# Fitting a nanobody to an iron-sulfur protein

The site on this bacterial 4Fe-4S binding protein poses a mixed chemical problem. Aromatic and aliphatic side chains lie among charged residues and cysteine-bearing loops, so a binder must cover greasy surface without stranding polar groups away from water.

Target sequence: MAAVKATPKAEVTIKKDWCKGCGICVHYCPKGVLAMSENLKAEVKNPEECTGCGNCEIYCPDFAVSLRRIQ

Starting nanobody: QVQLVESGGGSVQAGGSLRLSCAASGNAEGLNMMGWFRQGPGKEREGVASIFLKIGLTYYTDSVKGRFTISQDNAKNTIYLQMNSLKPEDTAMYFCAGKGRNEDPGEYSIKKLYWGRGTQVTVSS

Predicted starting complex, target first:
Amino acid sequence: MAAVKATPKAEVTIKKDWCKGCGICVHYCPKGVLAMSENLKAEVKNPEECTGCGNCEIYCPDFAVSLRRIQ
Amino acid sequence: QVQLVESGGGSVQAGGSLRLSCAASGNAEGLNMMGWFRQGPGKEREGVASIFLKIGLTYYTDSVKGRFTISQDNAKNTIYLQMNSLKPEDTAMYFCAGKGRNEDPGEYSIKKLYWGRGTQVTVSS
Repeated sequence: MAAVKATPKAEVTIKKDWCKGCGICVHYCPKGVLAMSENLKAEVKNPEECTGCGNCEIYCPDFAVSLRRIQ
Repeated sequence: QVQLVESGGGSVQAGGSLRLSCAASGNAEGLNMMGWFRQGPGKEREGVASIFLKIGLTYYTDSVKGRFTISQDNAKNTIYLQMNSLKPEDTAMYFCAGKGRNEDPGEYSIKKLYWGRGTQVTVSS
């Protein structure tokens, strides 16, 4: 079988208009999926590393982070 | 399923105070966070305040810090927003929001974001 890229277990979406840049989601992501942009908003940087744990969504005080399980 | 019902809205003159309530019913024990959002005339909805229910940690948008206080009564599954020193720009429909994880192991984000119908706050100058 040919090598297959890892498929993330979930997709993370950031609603930038709501995000106030607290960094909580970045702090609680164990896989480095999220980072702070130069505009001080959360952004998805390494989506393929997501395990679907949901910490980012659950702890966002702005309700700006959404997680959708892919599989 | 969780239902959120807001109350306490009304009209007040600038400088006045109002206290909003949001009661959660249904499987409210699964919620980990609740908060208040608002949408003013011609504006997009914005976050106002939120509270982590289990630990009581609070967060506020800058425009309301020092004037608004979010609090909870866990025995009643209710959060409050005490709004002091109200300004005309605080005029908005205020919505209660709640979120928590799905109780099924491994089920994430499938549906644990809830919204109330909103309560109107009008501040006249």

All structures and binding outcomes here come from computation, with no experimental measurement behind them. Numbering runs sequentially along each chain, not by an antibody scheme, and residues are the binder's unless marked as the target's. Each variant is built on, and compared with, the best design so far: the incumbent.

## CDR3, CDR2 and the target's backbone

Predicted binding deteriorates after Lys99His/Tyr108Thr, both in CDR3. In the incumbent, Lys99 hydrogen-bonds to the backbone of target Glu57 and Cys60 and lies against target Phe63, while Tyr108 touches target Cys53. The variant has no reliable modelled pose. Histidine may lack lysine's reach, but either change could be responsible.

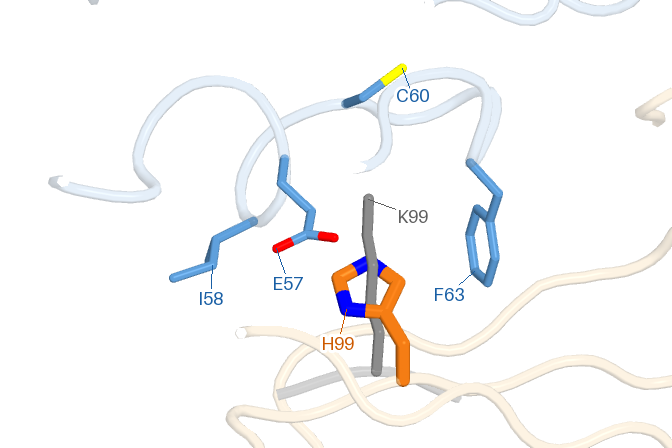
Lys99His near target Glu57, Ile58, Cys60 and Phe63, with the old side chain gray, the new one orange and target residues blue. Throughout, dashed lines are the polar contacts of just the one model drawn; the text follows the consensus of the predictions, so the two can differ.

With Lys99Tyr/Arg101Thr, the incumbent is predicted to remain by far the better binder. This variant gives up Lys99 along with its CDR3 neighbor Arg101, which rests on target Ile58, and again no pose is trustworthy. Lysine's flexible chain and terminal amine suit backbone carbonyls, so its removal is a plausible shared cause, though never tested alone.

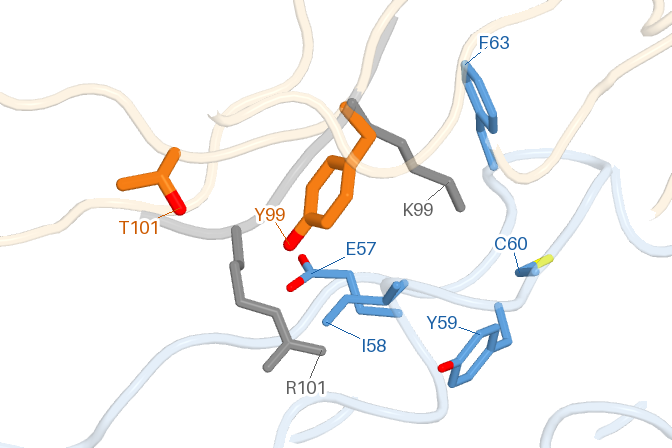
Lys99Tyr/Arg101Thr near target Glu57, Ile58, Tyr59, Cys60 and Phe63.

Ser50Arg: modelled binding falls sharply. Ser50, in CDR2, hydrogen-bonds to the backbone of target Pro61. Arginine gives no dependable pose, which suggests that a space fitting a small hydroxyl cannot take a long side chain.

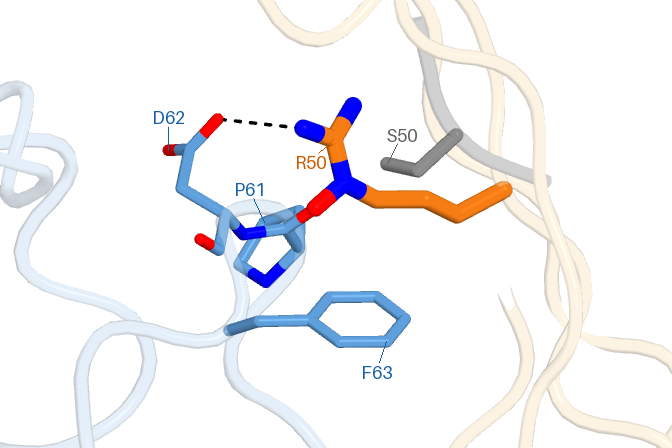
Ser50Arg near target Pro61, Asp62 and Phe63.

The Tyr108Lys/Ser109Asp variant, changed in CDR3, preserves predicted binding. Tyr108's contact with target Cys53 gives way to a backbone-to-backbone hydrogen bond between Lys108 and target Arg69. Ser109 only grazes that arginine, whereas Asp109 forms a salt bridge with target Arg68, and Ile110 settles against target Gly52, Gly54 and Leu67. The contacts do not explain why these gains bring no advantage.

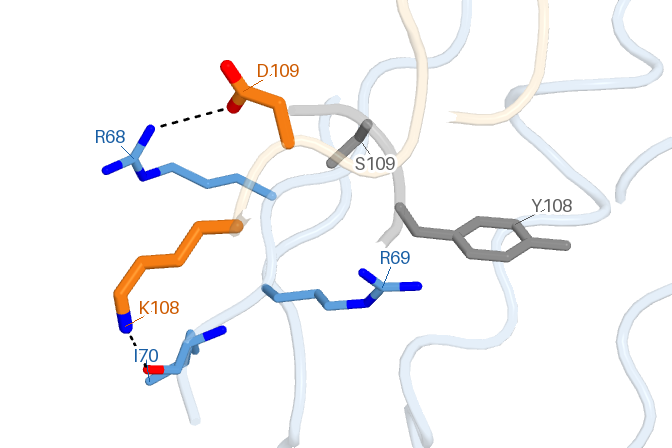
Tyr108Lys/Ser109Asp near target Arg68, Arg69 and Ile70, with the old binder laid onto the new pose.

Computed binding worsens after Tyr59Lys. The binder's Tyr59, in CDR2, lies on target Lys20 and Pro61, and its replacement leaves no confident placement. Aromatic rings pack well on proline, so losing the ring probably matters, and a positive charge near target Lys20 may add to the cost.

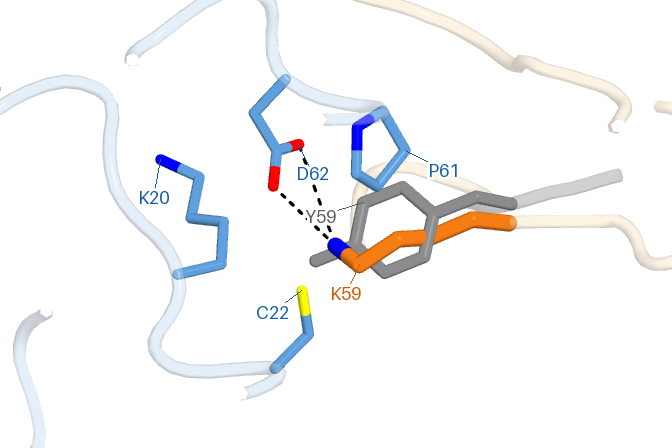
Binder Tyr59Lys near target Lys20, Cys22, Pro61 and Asp62.

Against Ser50Leu/Leu113Asp, the incumbent is expected to bind much better. Leucine cannot make Ser50's side-chain hydrogen bond, and aspartate puts a charge where CDR3's Leu113 covers target Phe63. Either could account for the lack of a reliable pose. The starting design is still the incumbent.

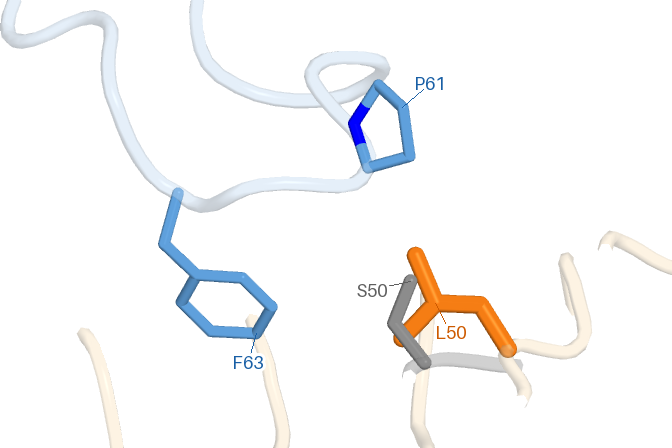
Ser50Leu near target Pro61 and Phe63.

## Around the target's Glu57 and Ile58

Asn32Val: predicted binding holds steady. In CDR1, Asn32 hydrogen-bonds to the backbone of target Ile58, while valine packs against target Ile58 and Tyr59. A polar contact seems to be traded evenly for nonpolar ones, and the change is set aside.

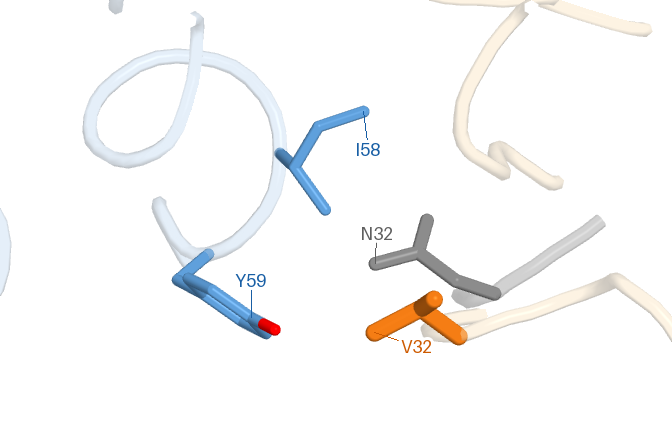
Asn32Val beside target Ile58 and Tyr59.

The Lys111Val variant has greatly enhanced predicted binding. Lys111, in CDR3, has no stable contact, but valine nestles against target Glu57 and Ile58 in a helix. Elsewhere, Asn32 gains packing on target Ile58, Ser50 does so on target Pro61, and Tyr108 pairs its backbone with that of target Arg69. A compact nonpolar side chain probably lets the loop seat better. This variant becomes the incumbent.

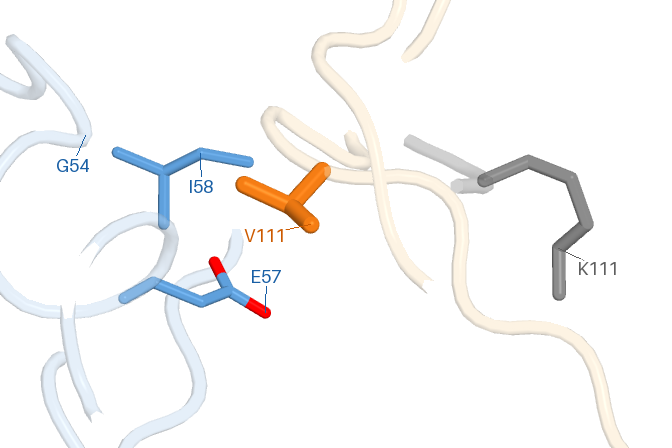
Lys111Val near target Gly54, Glu57 and Ile58, with the old binder laid onto the new pose.

## The target's Pro61 and Phe63

Modelled binding deteriorates greatly after Ser50Ile/Tyr59Gln. Both new side chains touch target Pro61, but position 50 loses its hydrogen bond and position 59 loses the contact that tyrosine now makes with target Ile24. Met33 also leaves target Tyr59, Cys60 and Pro61. New contacts from Asn102 and Tyr108 to the target's Arg69 and Arg68 apparently cannot compensate.

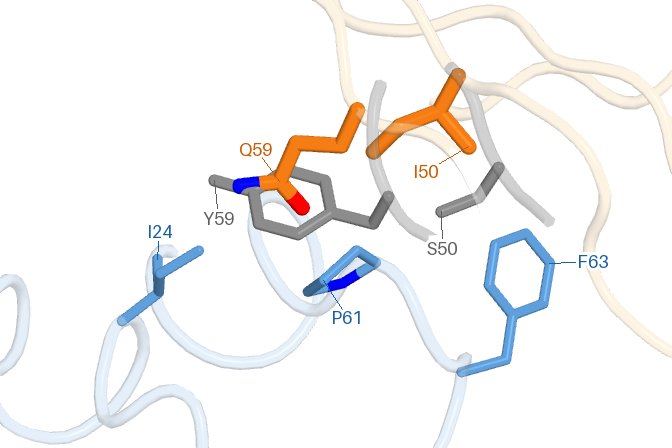
Binder Ser50Ile/Tyr59Gln near target Ile24, Pro61 and Phe63.

Met33Ile is predicted to match the incumbent and is not kept. In CDR1, methionine spans target Tyr59, Cys60, Pro61 and Phe63, while the shorter isoleucine retains just the two aromatics. Ser50 loses its packing on target Pro61, and Tyr108 gains target Arg68. The aromatic contacts may be the ones that count at position 33.

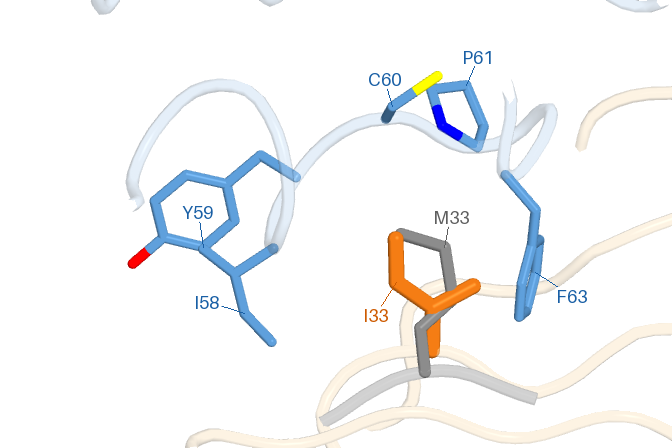
Met33Ile near target Ile58, Tyr59, Cys60, Pro61 and Phe63.

Gly35Arg: computed binding declines. Gly35, in CDR1, hardly reaches target Phe63. Arginine packs on target Asp62 and Phe63, hydrogen-bonds to the backbone of target Pro61 and Asp62, and forms a salt bridge with that aspartate. These contacts do not explain the decline, but crowding or the cost of burying a charge might.

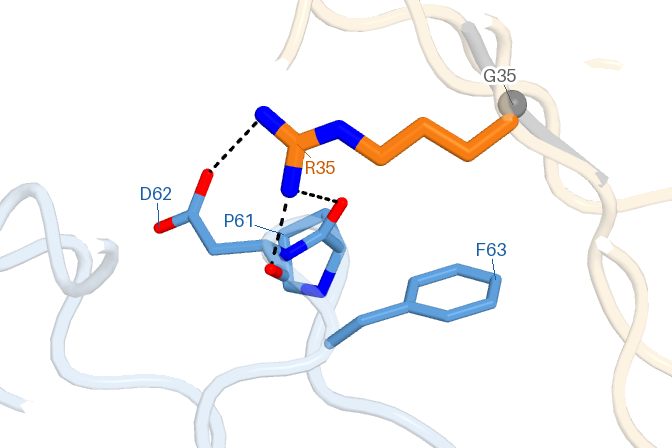
Gly35Arg near target Pro61, Asp62 and Phe63.

## CDR3 along the helix and strand

In the Val111Phe variant, predicted binding is greatly diminished. The ring keeps valine's contacts with target Glu57 and Ile58 and adds target Gly54. However, Arg101 loses its hold on target Asn55 and Ile58, and Ser50 its packing on target Pro61. Phenylalanine is probably too bulky here and displaces its neighbors.

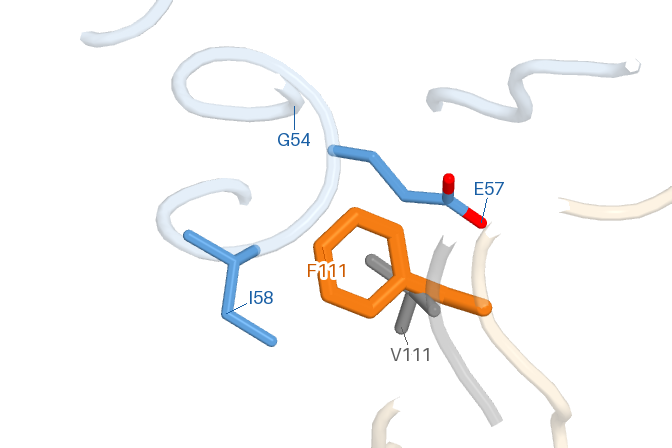
Val111Phe against target Gly54, Glu57 and Ile58.

Modelled binding remains comparable after Met33Ile/Ile110Tyr. Ile33 behaves as before. Tyr110 keeps isoleucine's contacts with target Gly52, Leu67 and Arg69, adds target Ala10, Cys53 and Gly54, and hydrogen-bonds to the backbone of target Gly52. Arg101 meanwhile loses a hydrogen bond to the backbone of target Cys53. Position 110 seems to have room for a ring without profiting from it.

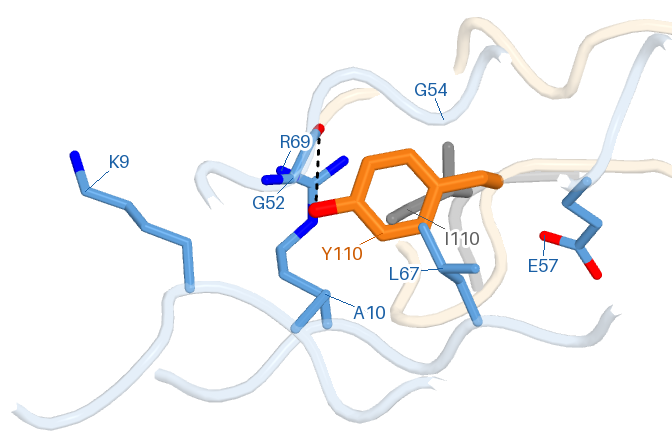
Ile110Tyr near target Lys9, Ala10, Gly52, Gly54, Glu57, Leu67 and Arg69.

## CDR2 over the proline

Faced with Ser50Tyr/Tyr59Arg, the incumbent stays far ahead in predicted binding. Both replacements touch target Pro61, but the serine's hydrogen bond and the tyrosine's contact with target Ile24 disappear. Met33 slips off target Tyr59 and Cys60, and framework Phe37 off target Trp18. As with the other replacements at position 50, extra bulk may be prying the surfaces apart, though the change at 59 could share the blame.

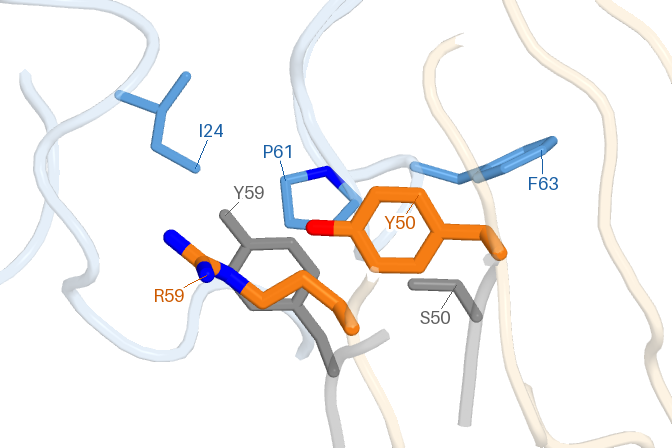
Binder Ser50Tyr/Tyr59Arg near target Ile24, Pro61 and Phe63.

## Loop contacts from Ile58 to Arg69 of the target

Arg101Tyr/Val111Thr: predicted binding weakens. Tyr101 keeps arginine's contacts with target Asn55 and Ile58 and adds target Gly54, but loses the hydrogen bond to the backbone of target Cys53. Thr111 packs as valine does and also hydrogen-bonds to target Glu57. Since threonine is about valine's size, its polarity may be the cost, but Tyr101 cannot be ruled out.

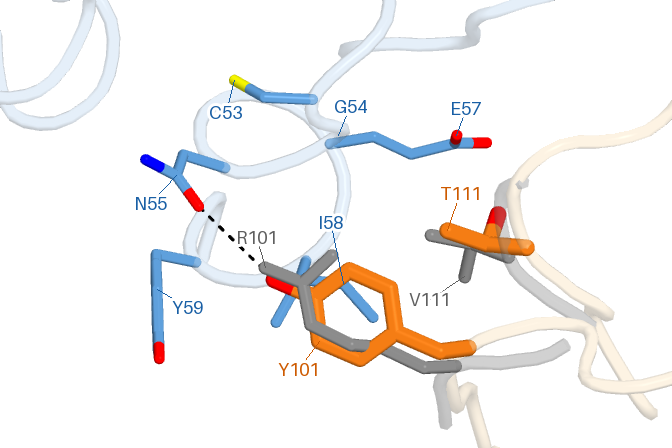
Arg101Tyr/Val111Thr near target Cys53, Gly54, Asn55, Glu57, Ile58 and Tyr59.

The Arg101Leu/Tyr108Leu variant retains the incumbent's computed binding. Leu101 stays on target Ile58 without arginine's hydrogen bonds. Leu108 keeps the packing and backbone pairing with target Arg69 and adds target Arg68, while Ile110 gains target Cys53 and Gly54. Neither original side chain looks essential, and a backbone bond needs no particular side-chain group.

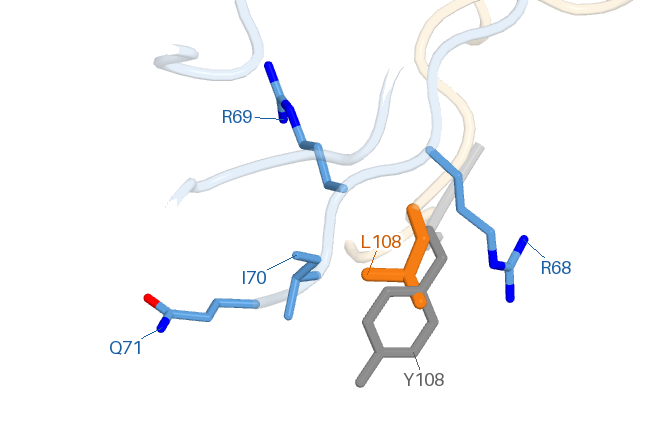
Tyr108Leu near target Arg68, Arg69, Ile70 and Gln71.

## CDR1 and the target's Tyr59

Predicted binding improves after Asn32Val/Met33Ile. Val32 extends asparagine's packing on target Ile58 to target Tyr59, and Ile33 again keeps target Tyr59 and Phe63. Phe52 gains target Ile24, Tyr108 target Arg68, and Ile110 target Gly54, although Ser50 loses its packing on target Pro61.

Each change was neutral alone, so the two branched side chains may fit best together. But Asn32Val was tried alone only before Lys111Val, so its effect could instead depend on that background. Both changes join Val111 in the new incumbent.

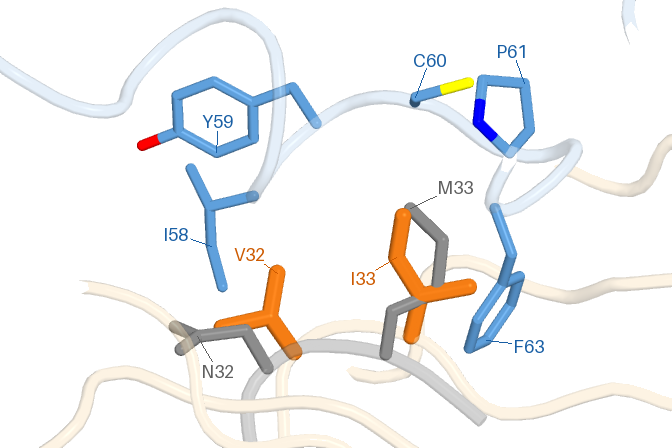
Asn32Val/Met33Ile near target Ile58, Tyr59, Cys60, Pro61 and Phe63.

## CDR3 beside the target's Phe63

Glu107Gly/Leu113Tyr is expected to bind about as well as the incumbent. Glu107 only brushes target Arg69, and glycine makes no lasting contact. Tyr113 keeps leucine's contact with target Phe63, packs on target Glu57, and hydrogen-bonds to that residue and to the backbone of target Val65. These gains may be offset as Tyr108 loses its packing on target Arg68 and its backbone bond to target Arg69.

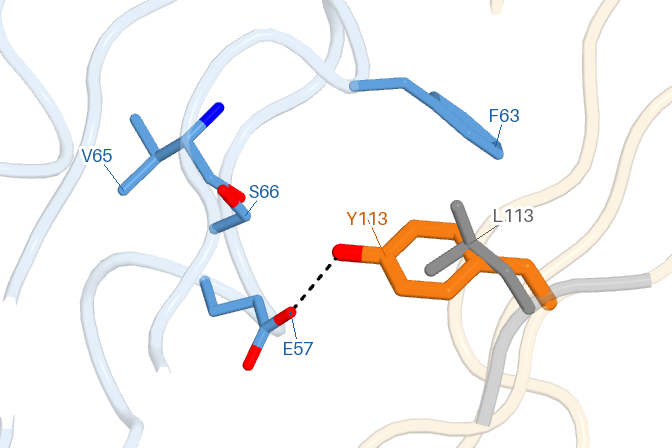
Leu113Tyr near target Glu57, Phe63, Val65 and Ser66.

Ser109Pro/Leu113Tyr: modelled binding stays level. Proline gives up serine's faint contact with target Leu67, and Tyr113 again engages target Glu57 and Phe63. Tyr108 suffers the same losses, and framework Arg45 stops packing on target Trp18. Tyrosine appears tolerated at 113, but neither pair is carried forward.

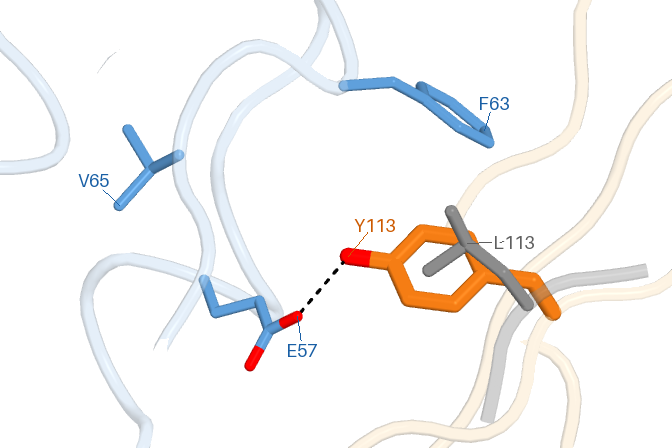
Leu113Tyr near target Glu57, Phe63 and Val65.

## What this target wants

The best design carries Asn32Val/Met33Ile/Lys111Val. It is predicted to bind far better than the start, with moderate confidence in the modelled interface.

Final sequence: QVQLVESGGGSVQAGGSLRLSCAASGNAEGLVIMGWFRQGPGKEREGVASIFLKIGLTYYTDSVKGRFTISQDNAKNTIYLQMNSLKPEDTAMYFCAGKGRNEDPGEYSIVKLYWGRGTQVTVSS

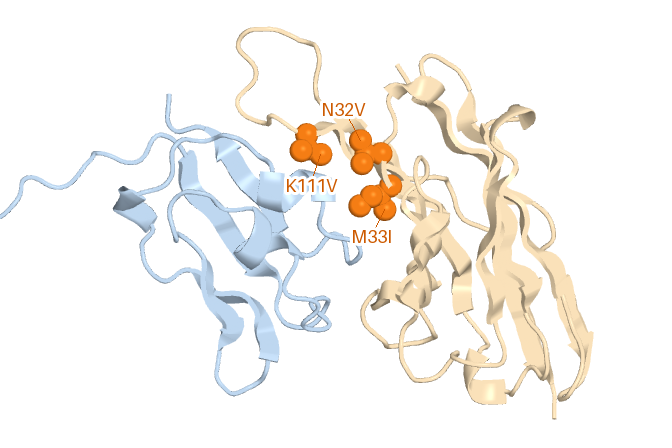
The whole final complex, target pale blue and binder pale orange, with side chains that differ from the start as orange spheres.

The predictions favor compact, branched, nonpolar side chains along the target's Glu57, Ile58 and Tyr59: valine at 111 above all, then Val32 and Ile33 together. They also favor keeping a small hydrogen-bonding residue at 50 and an aromatic ring at 59, both against target Pro61. Lys99 looks worth keeping for its reach to the target's backbone, though that evidence comes from paired changes.

Target Phe63 is covered by Ile33, Phe37, Ala97, Lys99 and Leu113, and target Trp18 by framework Phe37, Arg45 and Trp115. Positions 101, 108, 109, 110 and 113 accept some substitutions with no predicted gain.

The predictions argue against bulk at 50 or 111, arginine in place of Gly35, and trading the binder's Tyr59 for a flexible polar side chain. On this surface they favor a close fit over added hydrogen bonds or salt bridges.